# Shaping a minibinder for a Planococcaceae group-specific protein

The target is a group-specific protein from Planococcaceae, possibly a single domain of it.

Target sequence: MFKELSPNIKSSITRSISQTYEQYMERIDWDEEAYDIEDYLMLWKEYINERALWYETLSAEQKEDPQFHEDMAVRINEVILKMLTDPPSEEQIATIEVLQEELGTHYDYTCKAEATYVENKLMRMKNK

Starting binder: NKDDFLKKLKELKELKKEAIEFAEEQKKAIPGSGKSIKEKVEEIMKEIREIREIQREALRDVLREYKELIKELEEEEEQ

All structures and binding outcomes here are computational predictions, and none has been measured.

## The target's 77–93 stretch

What happens with p.Lys2Gln + p.Lys16Gln, when binder Lys2 only brushes target Glu90, while Lys16 touches target Thr85 and forms a salt bridge with Asp86? The variant ranks worse and has no reliable pose, so the starting binder remains the working design. Losing the bridge may contribute.

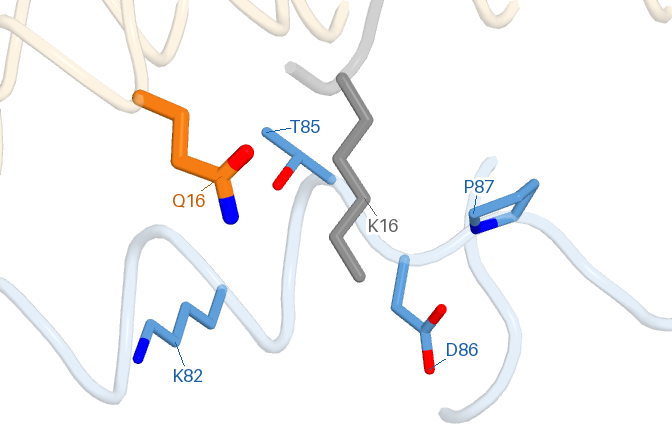
p.Lys16Gln overlaid on the earlier pose near target Thr85 and Asp86, with the old side chain gray, the new one orange and target residues blue. Each close-up shows one of several predicted models, with close polar atoms joined by dashes; the description keeps to bonds found in a majority of the models.

How about p.Ile44Gln + p.Leu59Met, where the isoleucine rests against target Asn77 and the leucine against target Ile93 and Tyr109? The modelled interface improves, and both are kept. Gln44 hydrogen-bonds to Asn77, plausibly a better match for that polar residue, while flexible Met59 also reaches target Pro88.

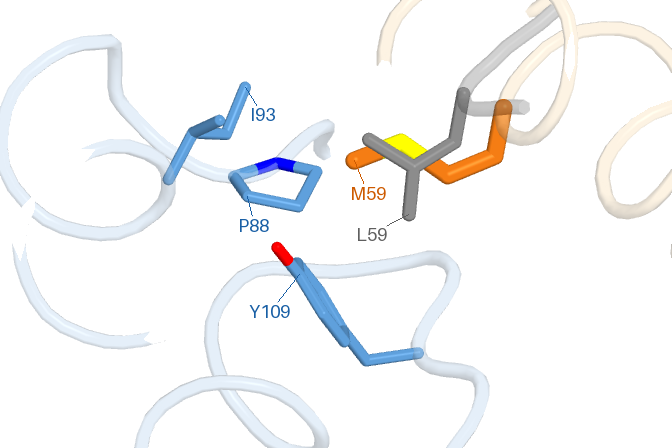
p.Leu59Met beside target Pro88, Ile93 and Tyr109.

What of p.Glu42Met + p.Gln55Ser + p.Met59Trp + p.Arg60Tyr? The old residues meet, respectively, target Ile37, Thr85, the Pro88–Ile93–Tyr109 cluster and, by a salt bridge, Asp108. This step ranks far worse and is dropped. No dependable pose emerges, though a bulky tryptophan and a lost bridge are possible causes.

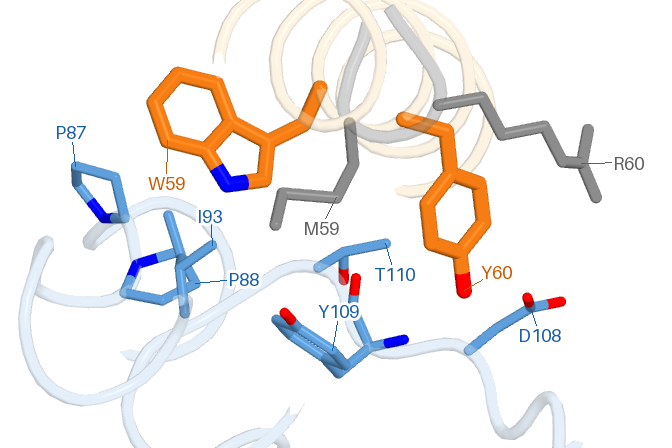
p.Met59Trp and p.Arg60Tyr near target Pro88, Ile93, Asp108 and Tyr109.

Where does p.Leu9Tyr + p.Met45Asn lead, with the leucine touching target Glu90 and the methionine target Tyr35 and Ile80? It is predicted to be helpful and joins the working design. Tyr9 adds contact with target Ile93 and a hydrogen bond to the Pro88 backbone, perhaps outweighing Asn45's faint contacts.

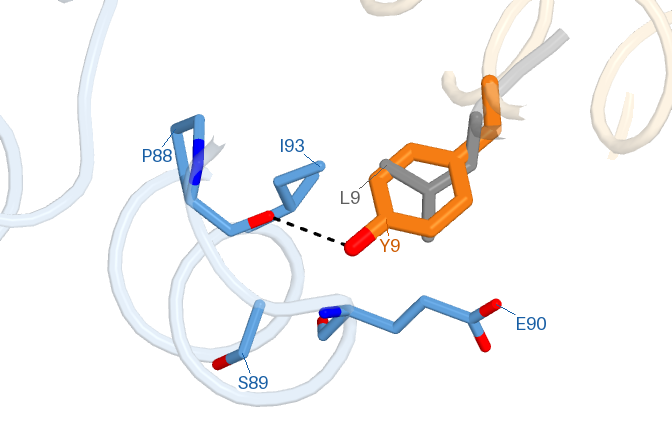
p.Leu9Tyr beside target Pro88, Glu90 and Ile93.

And p.Lys13Tyr + p.Met59Arg, where the lysine grazes target Pro87 and the methionine nestles among target Pro88, Ile93, Tyr109 and Thr110? The pair ranks far worse and is discarded. The pose becomes uncertain, but burying a charge in that largely nonpolar site would probably be costly.

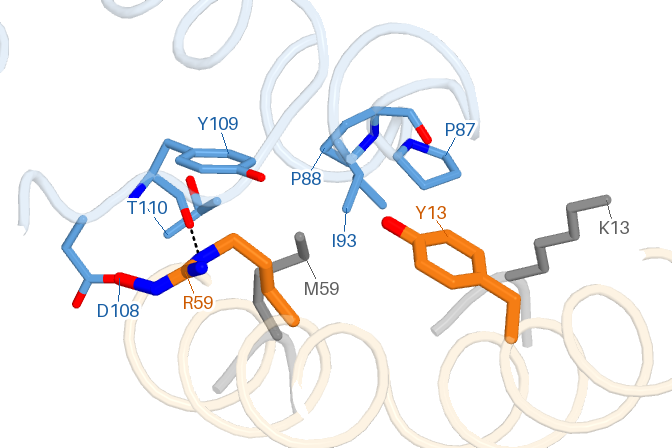
p.Met59Arg and p.Lys13Tyr near target Pro87, Pro88, Ile93 and Tyr109.

## Around the target's Glu32, Glu97 and Tyr109

What follows from p.Arg49Met + p.Leu63Arg, given that the arginine hardly reaches target Glu32 and Tyr35, and the leucine lies against target Glu97 and Tyr109? The result ranks better, and both stay. Met49 settles against Tyr35, while Arg63 pairs with target Asp108 and hydrogen-bonds to the Tyr107 backbone. Either could explain the gain.

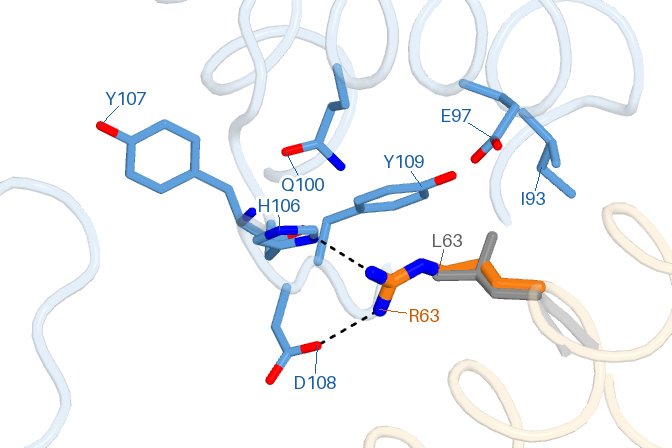
p.Leu63Arg among target Glu97, Tyr107, Asp108 and Tyr109.

How does p.Ile20Val + p.Arg63Ile + p.Tyr66Met + p.Ile70Leu fare? Binder Ile20 skims target Lys82, Arg63 holds the bonds just described, Tyr66 covers target Ile93, Ala94 and Glu97, and Ile70 has no lasting partner. The modelled interface improves, and all four carry forward. Ile63 touches Glu97 and Tyr109, Met66 keeps the tyrosine's partners, and Leu70 reaches target Glu97 and Val98. Broader nonpolar coverage of this helix may be the benefit.

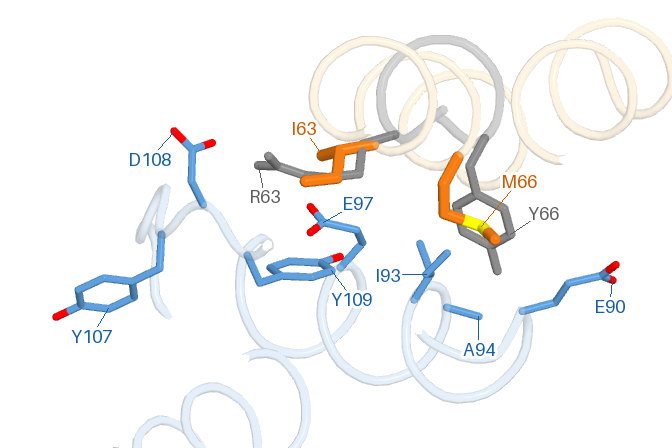
p.Tyr66Met and p.Arg63Ile near target Ile93, Ala94, Glu97 and Tyr109.

What about p.Arg52Tyr + p.Ile63Met + p.Leu70Glu? Binder Arg52 bridges target Glu32 and Glu114 and touches Trp30 and Leu84, while Ile63 and Leu70 both meet target Glu97. The modelled interface deteriorates sharply, so none is kept. Tyr52 hydrogen-bonds to Glu114 but forms neither bridge, Met63 leaves Glu97, and Glu70 sits near target Glu97 and Glu101. Lost attraction and added repulsion probably combine.

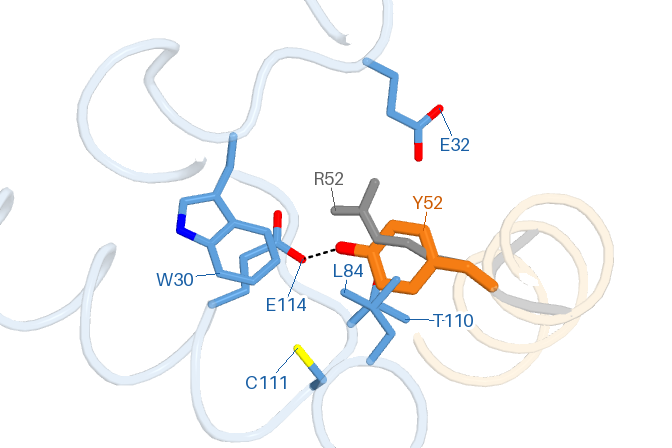
p.Arg52Tyr among target Trp30, Glu32, Leu84 and Glu114.

## Along the binder's second helix

What comes of p.Ile37Phe + p.Arg56Gln + p.Ile63Arg? Binder Ile37 touches target His69, Met72 and Ala73, Arg56 bridges target Glu32, and Ile63 meets target Glu97 and Tyr109. The ranking scarcely moves, and the working design stands. Phe37 adds target Leu41 and Ile76, and Arg63 recovers Asp108, but Gln56 loses its bridge, so the effects may cancel.

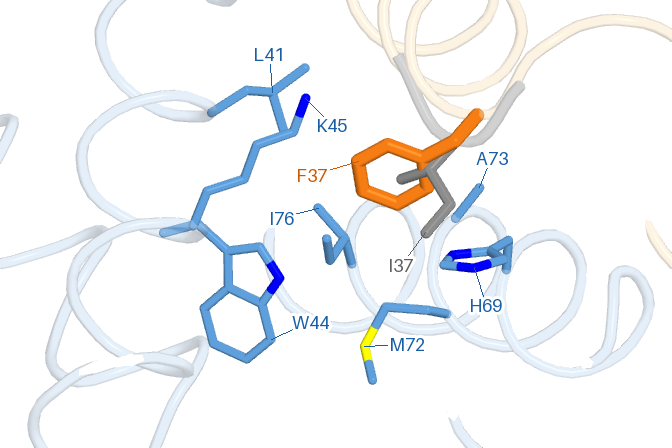
p.Ile37Phe among target Leu41, His69, Met72, Ala73 and Ile76.

And p.Ile48Val + p.Ile63Arg, with binder Ile48 against target Asn77 and Leu81, and Ile63 as before? The pair is predicted to be harmless but is not adopted. Val48 exchanges Asn77 for target Leu84, and Arg63 exchanges Glu97 for Asp108, apparently even trades.

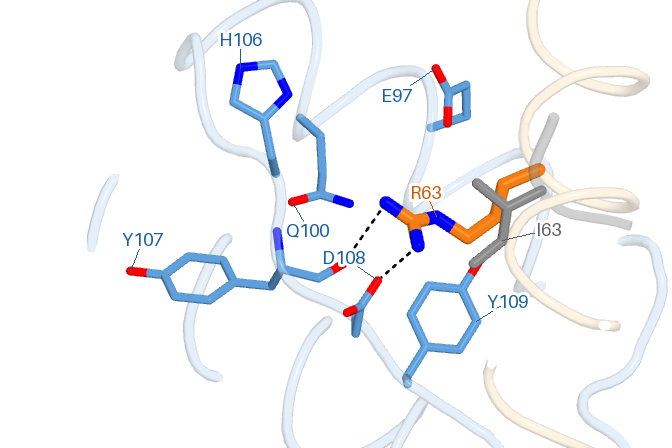
p.Ile63Arg near target Glu97, Tyr107, Asp108 and Tyr109.

How does p.Lys13Leu + p.Lys27Ile + p.Lys38Leu + p.Gln55Met turn out? Binder Lys13 grazes target Pro87, Lys27 and Lys38 bridge target Glu78 and Glu38 respectively, and Gln55 hydrogen-bonds to the target backbone at Leu84, Thr85 and Thr110. It ranks worse and is set aside. Ile27, Leu38 and Met55 still touch the target, but those bridges and hydrogen bonds vanish, which may together cost too much.

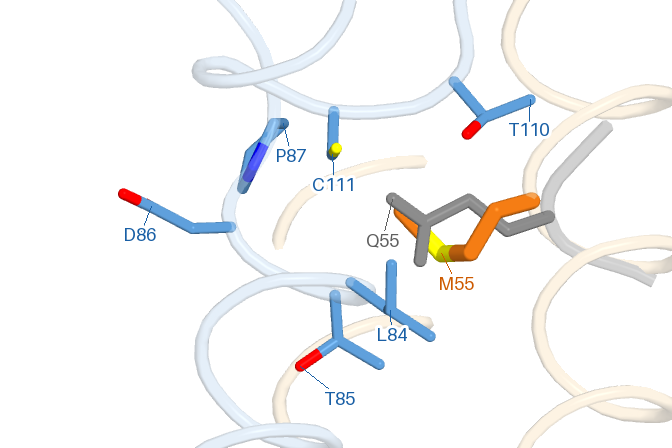
p.Gln55Met beside target Leu84, Thr85 and Thr110.

What about p.Lys38Leu + p.Leu70Arg, where the lysine bridges target Glu38 and the leucine covers target Glu97 and Val98? This step is predicted to be harmful and is dropped. Arg70 finds a salt bridge with target Glu101, which seems not to repay the lost packing and the missing Glu38 bridge.

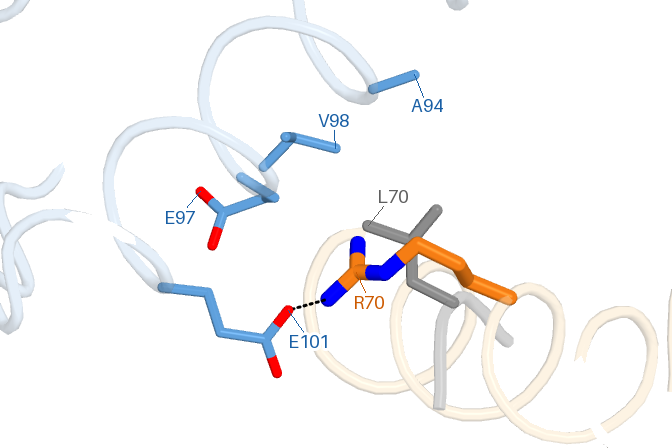
p.Leu70Arg near target Glu97, Val98 and Glu101.

What does p.Gln55Met + p.Ile63Arg do, with binder Gln55 bonded to the target backbone and Ile63 against target Glu97 and Tyr109? The ranking is about level, leaving the working design unchanged. Met55 makes only glancing contact, and Arg63 again pairs with target Asp108. The glutamine's hydrogen bonds therefore look dispensable, at least in this combination.

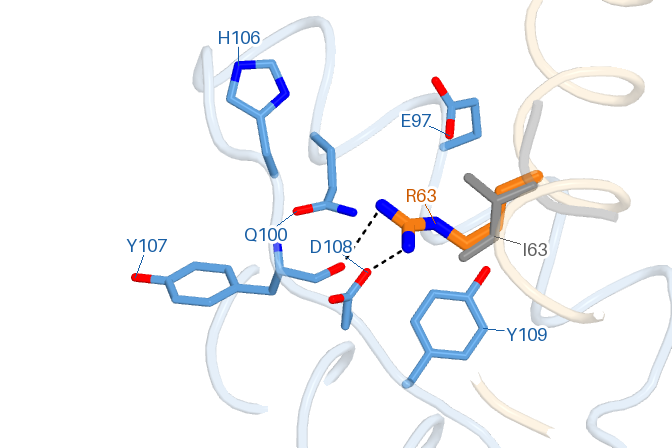
p.Ile63Arg beside target Tyr107, Asp108 and Tyr109.

Where does p.Ile37Phe + p.Ile48Val + p.Met66Gly land? The isoleucines sit by target Ala73 and Leu81 respectively, and the methionine spans target Ile93, Ala94 and Glu97. The modelled interface deteriorates, and the set is discarded. Phe37 and Val48 stay in contact, but Gly66 touches nothing consistently. Glycine also tends to destabilize helices, making it the likeliest cause.

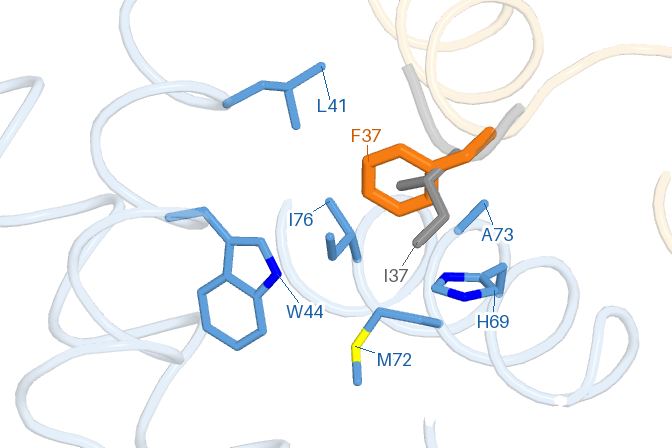
p.Ile37Phe near target Leu41, Met72, Ala73 and Ile76.

## The target's 69–85 helix and its neighbours

What happens with p.Lys27Ile + p.Pro31Ala + p.Ile48Val? Binder Lys27 touches target Val74 and bridges Glu78 but lies near positive Arg75, Pro31 brushes target Glu70, and Ile48 meets target Asn77 and Leu81. The variant ranks better and becomes the working design. Ile27 contacts Val74, Asn77 and Glu78 without the repulsion, Ala31 remains marginal, and Val48 reaches Leu84. Since Ile27 and Val48 also appeared in poorer variants, their value probably depends on the accompanying mutations.

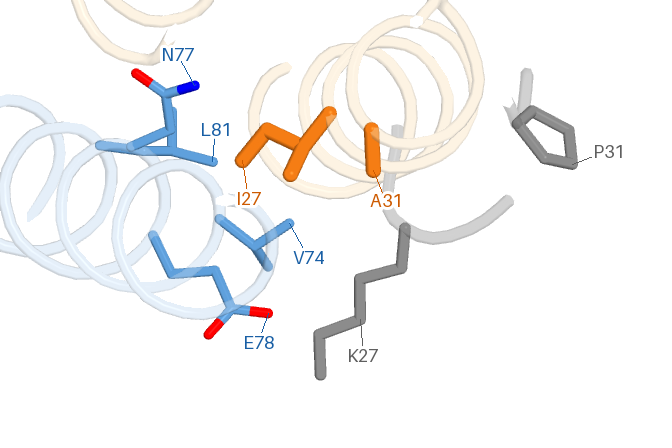
p.Lys27Ile and p.Pro31Ala, with the old binder overlaid on the new pose, near target Val74, Asn77 and Glu78.

And p.Val20Asn + p.Met49Ser, with the valine now against target Thr85 and the methionine against target Tyr35? The pair ranks far worse and is not kept. Asn20 hydrogen-bonds to Thr85, but short Ser49 loses Tyr35, as does binder Asn45. One hydrogen bond seemingly cannot replace that nonpolar contact.

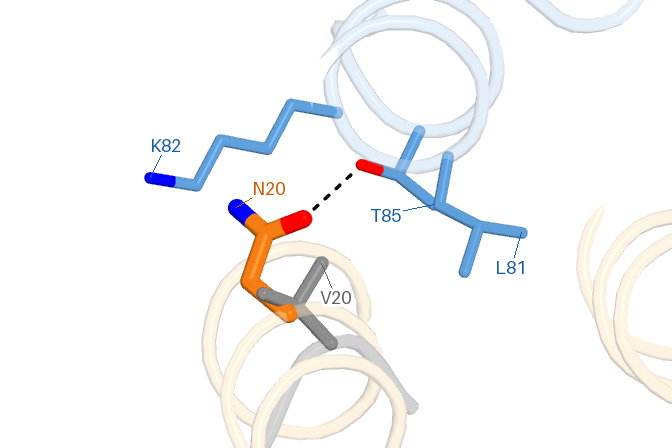
p.Val20Asn beside target Leu81, Lys82 and Thr85.

What of p.Ile37Phe + p.Lys67Arg, where the isoleucine touches target His69 and Ala73, and the lysine only skims target Glu97 and His106? The modelled interface improves, and both are retained. Phe37 extends to target Leu41 and Met72, and Arg67 bridges Glu97. Fuller packing and charge pairing may both contribute, although the phenylalanine's earlier combinations brought no gain.

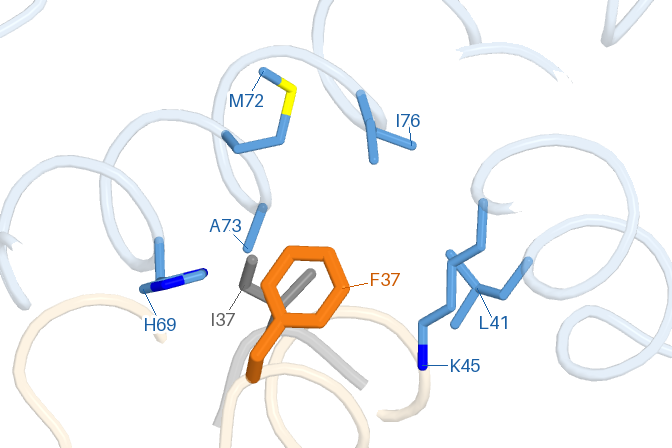
p.Ile37Phe among target Leu41, His69, Met72 and Ala73.

How does p.Phe5His + p.Asn45Leu + p.Ile51Gln + p.Val62Trp fare? Binder Phe5 lies against target Glu90 and Ile93, Asn45 now hydrogen-bonds to target Tyr35 and Asn77, Ile51 grazes target Leu81 and Thr85, and Val62 grazes Ile93. This step ranks far worse and is dropped. Without a credible pose the cause is unclear, though leucine cannot make the asparagine's side-chain hydrogen bonds.

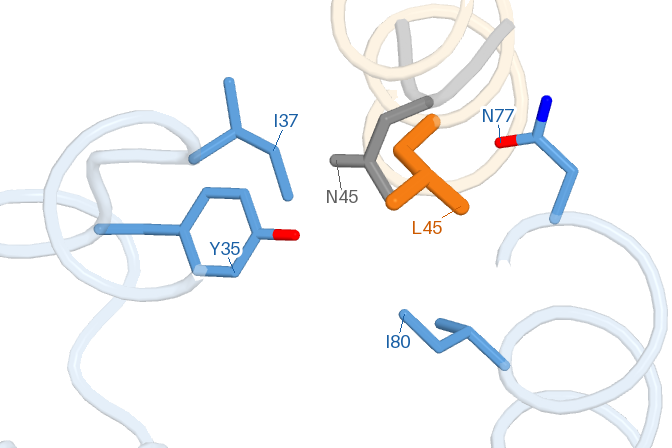
p.Asn45Leu near target Tyr35, Ile37, Asn77 and Ile80.

## What the target asks of a binder

The best design is the working design that gained p.Ile37Phe + p.Lys67Arg. It ranks far better than the start, with a confidently predicted interface.

Final binder: NKDDFLKKYKELKELKKEAVEFAEEQIKAIAGSGKSFKEKVEEQNKEVMEIREIQREAMRDVIREMRELLKELEEEEEQ

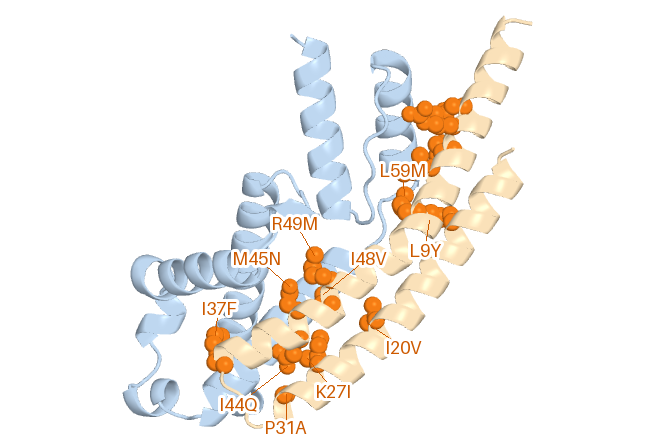
The whole final complex, with the target pale blue, the binder pale orange and side chains that differ from the start as orange spheres.

The predictions favor nonpolar side chains along the binder's second helix: Phe37 by target Leu41 and Met72, Val48 by Leu81, Met49 by Tyr35, Met59 among Pro88, Ile93 and Tyr109, and Met66 and Leu70 along the Ile93–Val98 stretch. The first helix adds Phe5 and Tyr9 by target Ile93, Val20 by Thr85 and Ile27 by Val74. Binder position 63 appears to accept isoleucine or arginine.

They also favor polar groups with definite partners. Binder Gln44 and Asn45 hydrogen-bond to target Asn77, while Lys38 pairs with target Glu38, Arg52 with Glu32 and Glu114, Arg56 with Glu32, Arg60 with Asp108 and Arg67 with Glu97.

Because mutations came in groups, the warnings are inferences. The predictions disfavor tryptophan or arginine at binder position 59, either charge at 70, very small residues at 49 or 66, and removing the positive charge at 38 or 52.